Interviewer: The target is glutathione-specific gamma-glutamylcyclotransferase.

Target sequence: MYPGEGTPKATWIFGYGSLVWRPDFEFAERRAGFLRDRARRFWQGSTDHRGVPGRPGRVVTLVPEAGALCFGTAYRLSEANRESVLVGLDYRERGGFTRERVPVYFCEEGRATGESVSAVLYVATEANSNYLGPATLENMARQISQSRGPSGPNVEYVIRLAEALREMGAEDDQVFALEARLHALD

Starting minibinder sequence: MKKEELLSYRLPGISIDTIGKAILYFFSKYPEIKKEYDDAREGKNLDELILKHAEEFARQIEEYYKQQ

Predicted complex (target, then binder):
């Protein structure tokens, strides 16, 4: 049996960016977890939240990377609002993110529990018009330090994500390296 | 609300759950549109449906908020 096939009516959402600390929907259950063979990368431009047109911020997306783990938060939806949350997420993520269903492996203090579920997530690909792609740590940190949008400074996005990952005992080299570099710049 | 505003910007100050309920209200008025959304699976056709039916979408969303 593939992960998640034994839970036919549960709907899980996996957050790996702002949803980790700011889901903005009600949920029945929240658990730390990770994806396999996906890496979190600050390669997606933000022109509507953490930047503006012409001066984008950097937020995360996922890319394939054999052997990588990507930690985040899984949310189980209640049946009462399942449909409204899914439709609302489709609307919110309609700007070029694609819905995917993937296995999520639960963890406690960064260690797998052996439990898994199938979860929905939203990912931007290279086809996204705001995709920025790879850059050096130094260049990403400088761009982030200088960007802000309607949701606030891009620095806040990195700091909040790093705090949330630390609270769950998760590891993520790029997030923590960016946090350290941003601290050194200010 | 103009259709360009609905397609270009988020509805201000509204949670994911709340906008989802407003869209479900629209679907309740247009079951054939809901069927098209459901048949496409994974919700990826929502932008196309909003564009295709922008005037009706805007009117029904405004009606929904007046009833709240």
């Amino acid at each position: 049996m593939y992960p998640g096939e034994g839970t036919p009516k549960a709907t899980w959402i996996f957050g790996y960016g702002s949803l980790v600390w700011r889901p903005d929907f009600e949920f029945a259950e929240r658990r730390a977890g990770f994806l396999r063979d996906r890496a979190r990368r600050f390669w997606q431009g933000s022109t509507d939240h953490r930047g503006v047109p012409g001066r984008p911020g950097r937020v995360v997306t996922l890319v394939p990377e054999a052997g990588a783990l990507c930690f985040g938060t899984a949310y189980r939806l209640s049946e009462a609002n399942r449909e409204s949350v899914l439709v609302g997420l489709d609307y919110r993520e309609r700007g070029g993110f694609t819905r995917e269903r993937v296995p999520v492996y639960f963890c406690e203090e960064g260690r797998a529990t052996g439990e898994s579920v199938s979860a929905v997530l939203y990912v931007a690909t290279e086809a996204n018009s705001n995709y920025l792609g790879p850059a050096t740590l130094e260049n990403m940190a400088r761009q982030i330090s200088q960007s802000r949008g309607p949701s606030g400074p891009n620095v806040e996005y990195v700091i909040r994500l790093a705090e949330a990952l630390r609270e769950m005992g998760a590891e993520d080299d790029q997030v923590f390296a960016l946090e350290a570099r941003l601290h050194a710049l200010d | 609300m103009k259709k360009e505003e609905l397609l270009s910007y988020r509805l201000p100050g509204i949670s994911i759950d709340t906008i989802g309920k407003a869209i479900l209200y629209f679907f309740s008025k247009y079951p054939e549109i809901k069927k098209e959304y459901d048949d496409a699976r994974e919700g990826k056709n929502l932008d196309e449906l909003i564009l295709k039916h922008a005037e009706e979408f805007a009117r029904q969303i405004e009606e929904y908020y007046k009833q709240q």

Designer: Every structure and binding outcome here is a prediction from a modeled interface, with nothing measured.

Interviewer: What does the swap E42→N do to the binder?

Designer: Computed binding holds steady. In helix 3, E42 only grazes the target's D90 and R99, while asparagine rests against R99. The charge seems dispensable, and the starting design remains the parent sequence.

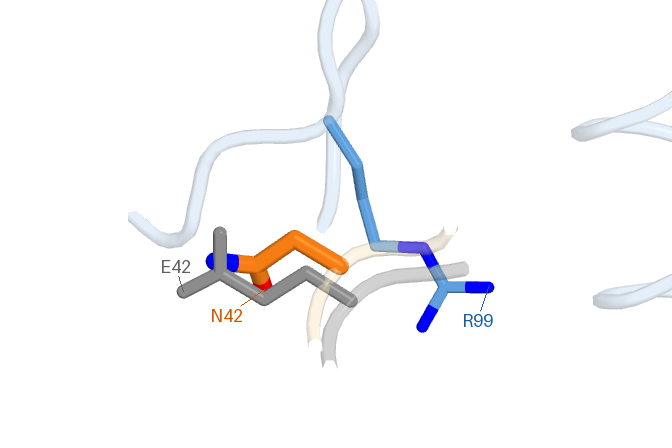
E42→N beside target R99, with the old side chain gray, the new one orange and target residues blue. These views use one predicted model apiece and draw its polar contacts as dashes; the text goes by what most predictions agree on, which may be fewer bonds.

Interviewer: What about L6→I, I19→K and K21→Y together?

Designer: That ranks far worse, and the binder cannot be placed reliably. In the parent, L6 in helix 1 hydrogen-bonds through its backbone to the target's Y91 and R94. In helix 2, I19 lies against Y91 and K21 skims target S84. Putting a charge against the aromatic ring may be costly, but no swap is isolated.

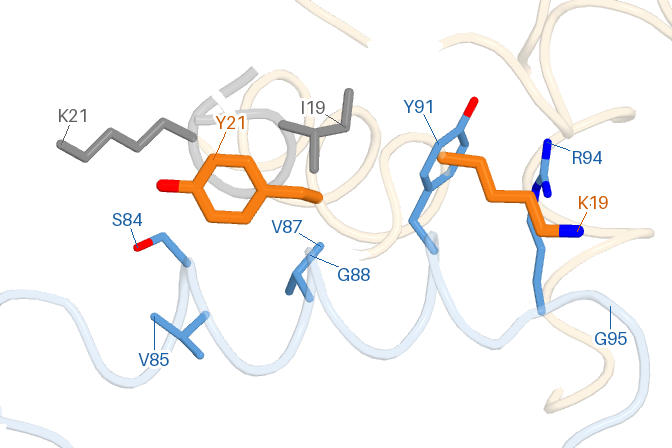
I19→K and K21→Y laid onto the earlier pose, near target S84, V87, G88 and Y91.

Interviewer: And I50→E, in helix 4?

Designer: It is predicted to diminish binding. Isoleucine leans on the target's Y91, whereas glutamate leaves it for a salt bridge with target R94. Other contacts shift too, with binder Y37 losing target V87 and D90. The new ion pair apparently cannot make up for the lost nonpolar contact.

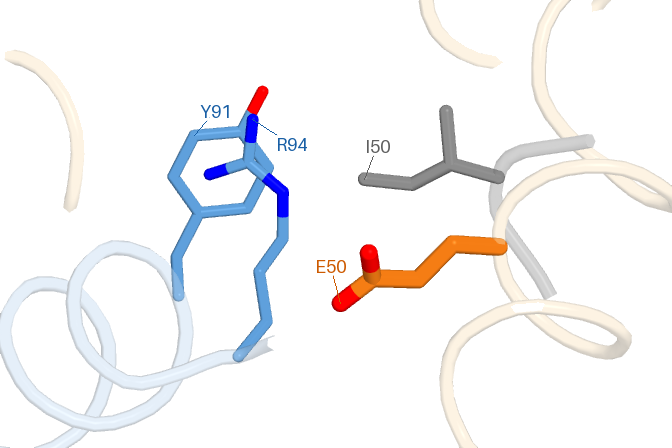
I50→E near target Y91 and R94, with the old binder laid onto the new pose.

Interviewer: How does L24→V fare in helix 2?

Designer: Computed binding goes down. Valine still meets the target's E83 and S84, but binder I16 and D17 lose target V85, and D17 loses its hydrogen bond to S84. The shorter, beta-branched side chain may change how this helix sits.

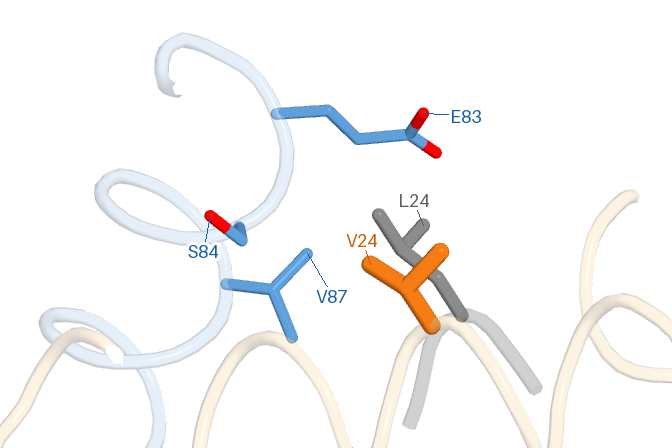
L24→V facing target E83, S84 and V87.

Interviewer: Suppose a step combines S15→N, D17→K and E42→N.

Designer: It ranks about level, so the parent stays. Binder loop position 15 just brushes target D24 either way. K17 trades the aspartate's contacts with target S84 and V85 for a salt bridge to E26, and N42 makes a backbone hydrogen bond with target R99. Gains and losses may cancel.

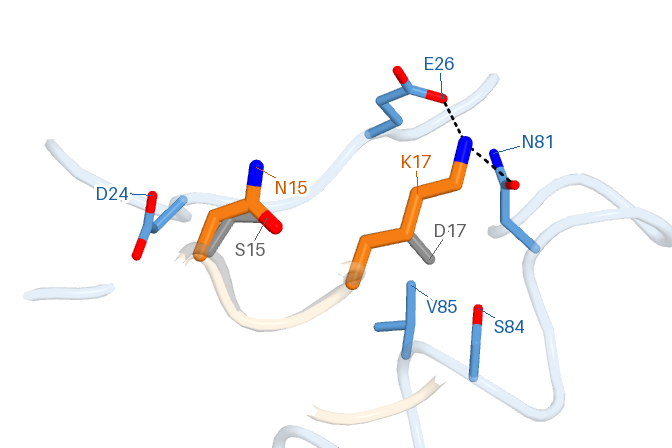
D17→K and S15→N near target D24, E26, N81, S84 and V85.

Interviewer: What happens with D17→A alone?

Designer: That ranks worse. Alanine cannot hydrogen-bond to the target's S84 and hardly reaches V85. Binder I16 also loses V85, and binder D47 loses its salt bridge to target R94. Given the lysine result, position 17 seems to need reach and a polar end more than a negative charge.

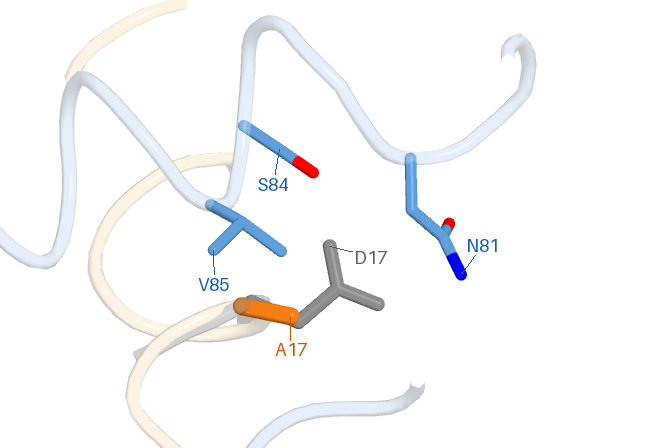
D17→A beside target N81, S84 and V85.

Interviewer: And L46→A, in helix 4?

Designer: Here computed binding goes down. Leucine covers the target's D90 and Y91, while alanine keeps no lasting contact. Binder R41 gains a salt bridge to D90, but those from binder K34 to target E83 and binder D47 to target R94 disappear. Nonpolar bulk probably helps seat this helix.

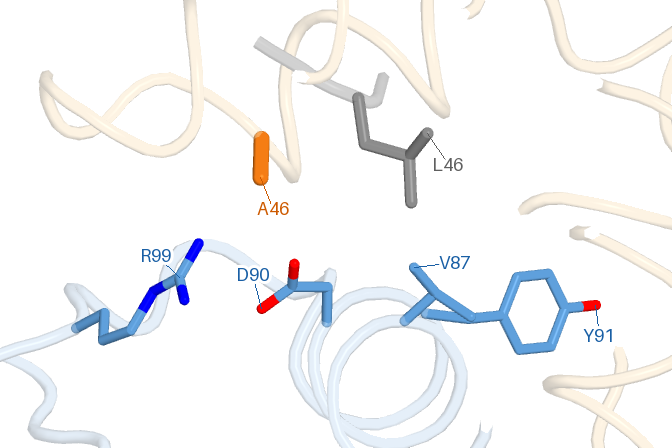
L46→A near target V87, D90, Y91 and R99.

Interviewer: What does I50→F give?

Designer: It is predicted to boost binding, and becomes the parent sequence. Where isoleucine meets only the target's Y91, phenylalanine spans D90, Y91 and R94. Binder Y9 gains a backbone hydrogen bond with R94, and binder R41 pairs with D90, although a few contacts go, including binder L46's with Y91. Alongside the glutamate result, this suggests the site prefers a broad nonpolar face.

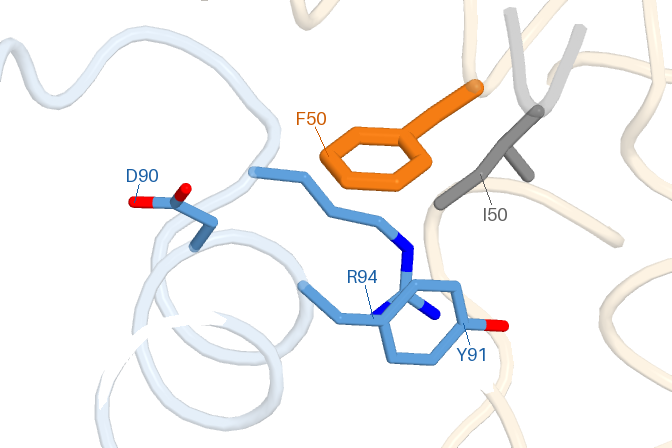
I50→F against target D90, Y91 and R94, with the old binder laid onto the new pose.

Interviewer: On that parent, how does E4→S do?

Designer: Predicted binding is essentially unchanged, and the swap is not kept. Neither residue at this helix 1 position stays in touch with the target. Binder Y9 loses its bond to target R94, and binder R10 loses target D48, with no evident cost.

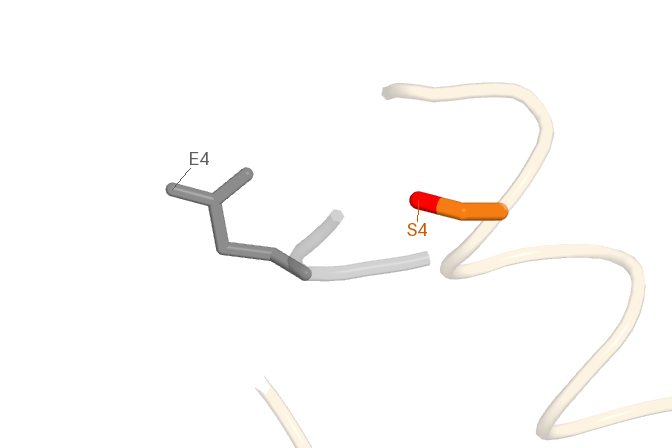
E4→S, with the old binder laid onto the new pose and no target residue close enough to draw.

Interviewer: What about R10→K, I16→L and K21→D?

Designer: Computed binding goes down sharply. The parent's loop residue R10 forms a salt bridge with target D48 and a hydrogen bond with H49, whereas lysine scarcely reaches D48. I16, in helix 2, bonds backbone to backbone with target D24 and nestles among F25, V85, G88, L89 and R92. Leucine keeps only a faint touch on D24. D21 gains hydrogen bonds to target S84, seemingly too little compensation. Either loss could explain the drop.

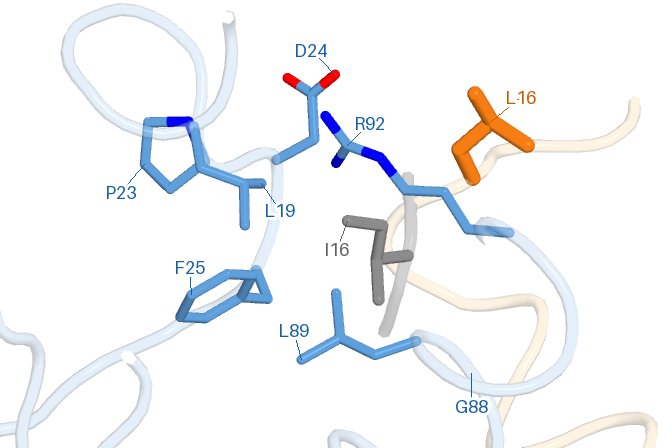
I16→L among target D24, F25, G88, L89 and R92.

Interviewer: And the combination of L7→F, Y9→R and D17→Q?

Designer: It ranks better, and all three carry forward as the parent sequence. F7, in helix 1, keeps its backbone hydrogen bond and side-chain contact with target R94, and extends to G95. R9 keeps the tyrosine's backbone bond to R94. In the preceding parent, D17 touches target F25 and hydrogen-bonds to N81 and the backbone of E26. Q17 retains all that and also lies against E26, N81 and V85. A longer, neutral side chain plausibly suits this acidic neighborhood, but the credit cannot be divided.

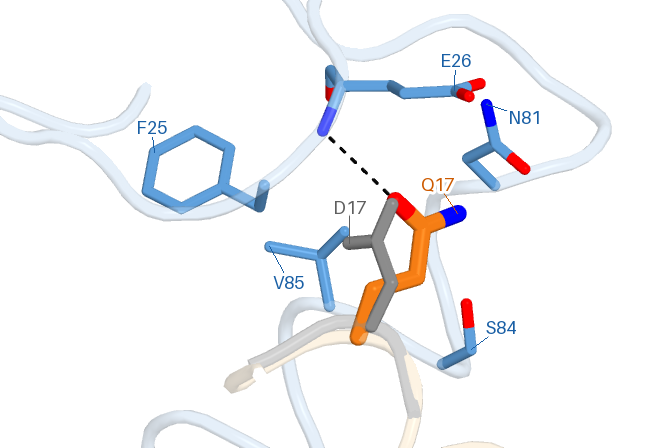
D17→Q among target F25, E26, N81, S84 and V85.

Interviewer: How do E4→S, P12→N and D47→E turn out?

Designer: Together they are predicted to diminish binding. Binder positions 4 and 12 stay clear of the target. D47, in helix 4, hydrogen-bonds to the backbone of target G95 and G96, while the longer glutamate loses those bonds and engages just R94. Binder F7 also moves from R94 and G95 to Y91. Aspartate may fit this glycine loop more closely, though losing the rigid proline could matter too.

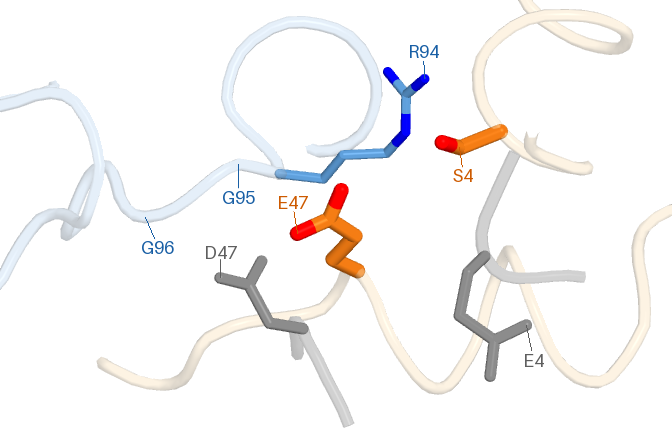
D47→E and E4→S, with target R94, G95 and G96.

Interviewer: What if a step makes F7→L, Q17→D and F50→I?

Designer: Computed binding goes down a long way. These restore the starting residues while leaving binder R9 in place. L7 retains only the backbone bond to target R94. D17 keeps its hydrogen bonds but covers less of the target, and I50 loses target D90. The larger side chains appear useful as a group, though only phenylalanine at 50 has shown a benefit alone.

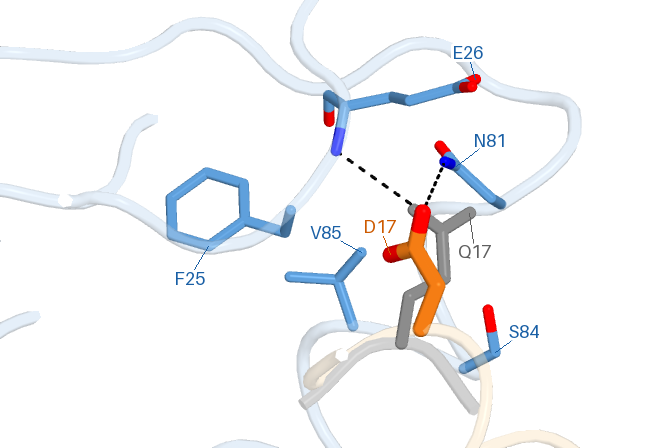
Q17→D near target F25, E26, N81, S84 and V85.

Interviewer: And F7→L with G20→V and L24→P?

Designer: This ranks far worse, with no dependable bound arrangement to inspect. In the parent, F7 lies on target R94 and G95, G20 sits just off target S84, V87 and G88, and L24 meets target E83, S84 and V87. Valine could crowd that close approach and proline could disrupt helix 2, but both are inferences.

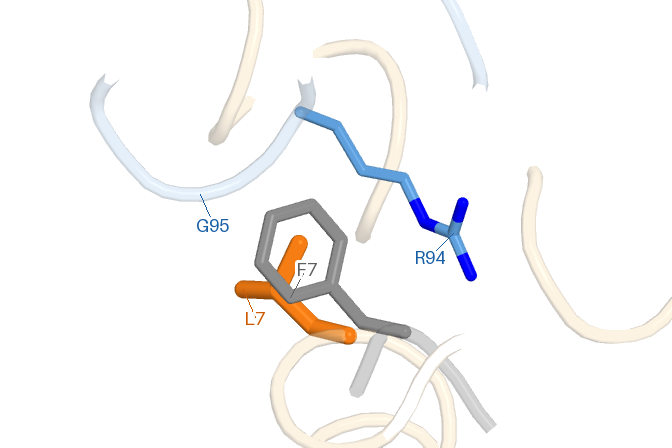
F7→L laid onto the earlier pose, beside target R94 and G95.

Interviewer: What does S8→N do?

Designer: The ranking hardly moves, and the parent stands. Both small polar residues, in helix 1, only skirt the target's R94, so there is probably little to gain or lose.

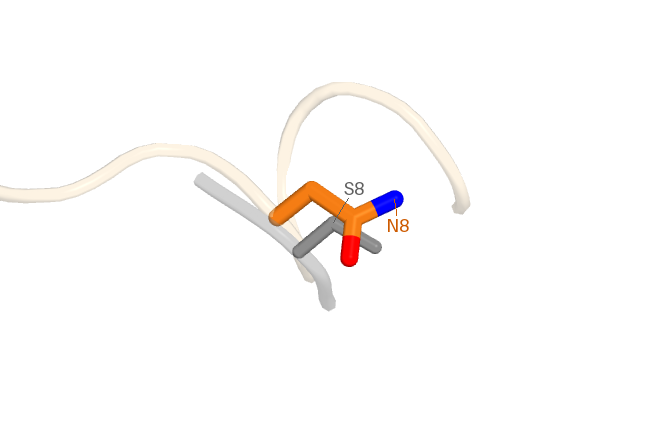
S8→N, with no target residue close enough to draw.

Interviewer: Which design is best overall?

Designer: The one carrying L7→F, Y9→R, D17→Q and I50→F. It ranks far better than the start, and its predicted interface is confident.

Final sequence: MKKEELFSRRLPGISIQTIGKAILYFFSKYPEIKKEYDDAREGKNLDELFLKHAEEFARQIEEYYKQQ

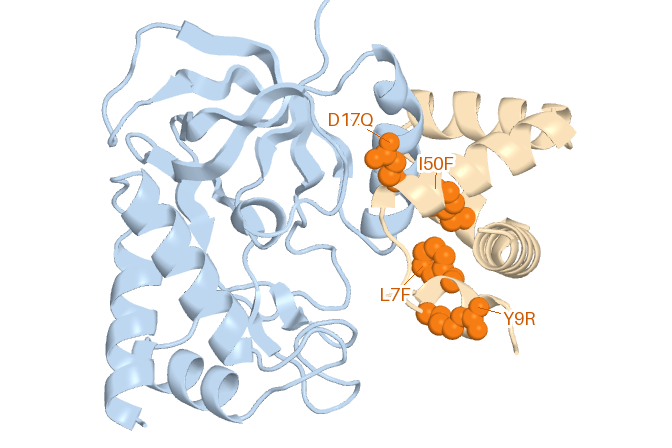
The final complex, with the target pale blue, the binder pale orange and side chains that differ from the start as orange spheres.

Interviewer: So what does this target want from a binder?

Designer: The predictions favor broad nonpolar cover of the target helix bearing V87 and Y91. Binder I19, I23, F50, F57 and I61 surround Y91, with leucines at 24 and 46 along the same helix. The clearest single gain comes from an aromatic ring at 50. Binder I16 fits between that helix and the target's D24 loop, and position 17 seems to suit a long polar side chain such as glutamine.

Around that core, the models favor binder F7 and the short, acidic D47 at the target's R94 to G96 loop, and binder R10 at target D48, though these are changed only alongside other swaps. Binder Y37 and R41 supply a hydrogen bond and a salt bridge to target D90.

The predictions argue against shrinking binder positions 17, 24 or 46, or putting glutamate at 50. Less certainly, they disfavor lysine at 10 or 19, leucine at 16, bulk at 20 and proline within helix 2. The swaps tried at 4, 8 and 42 make little predicted difference.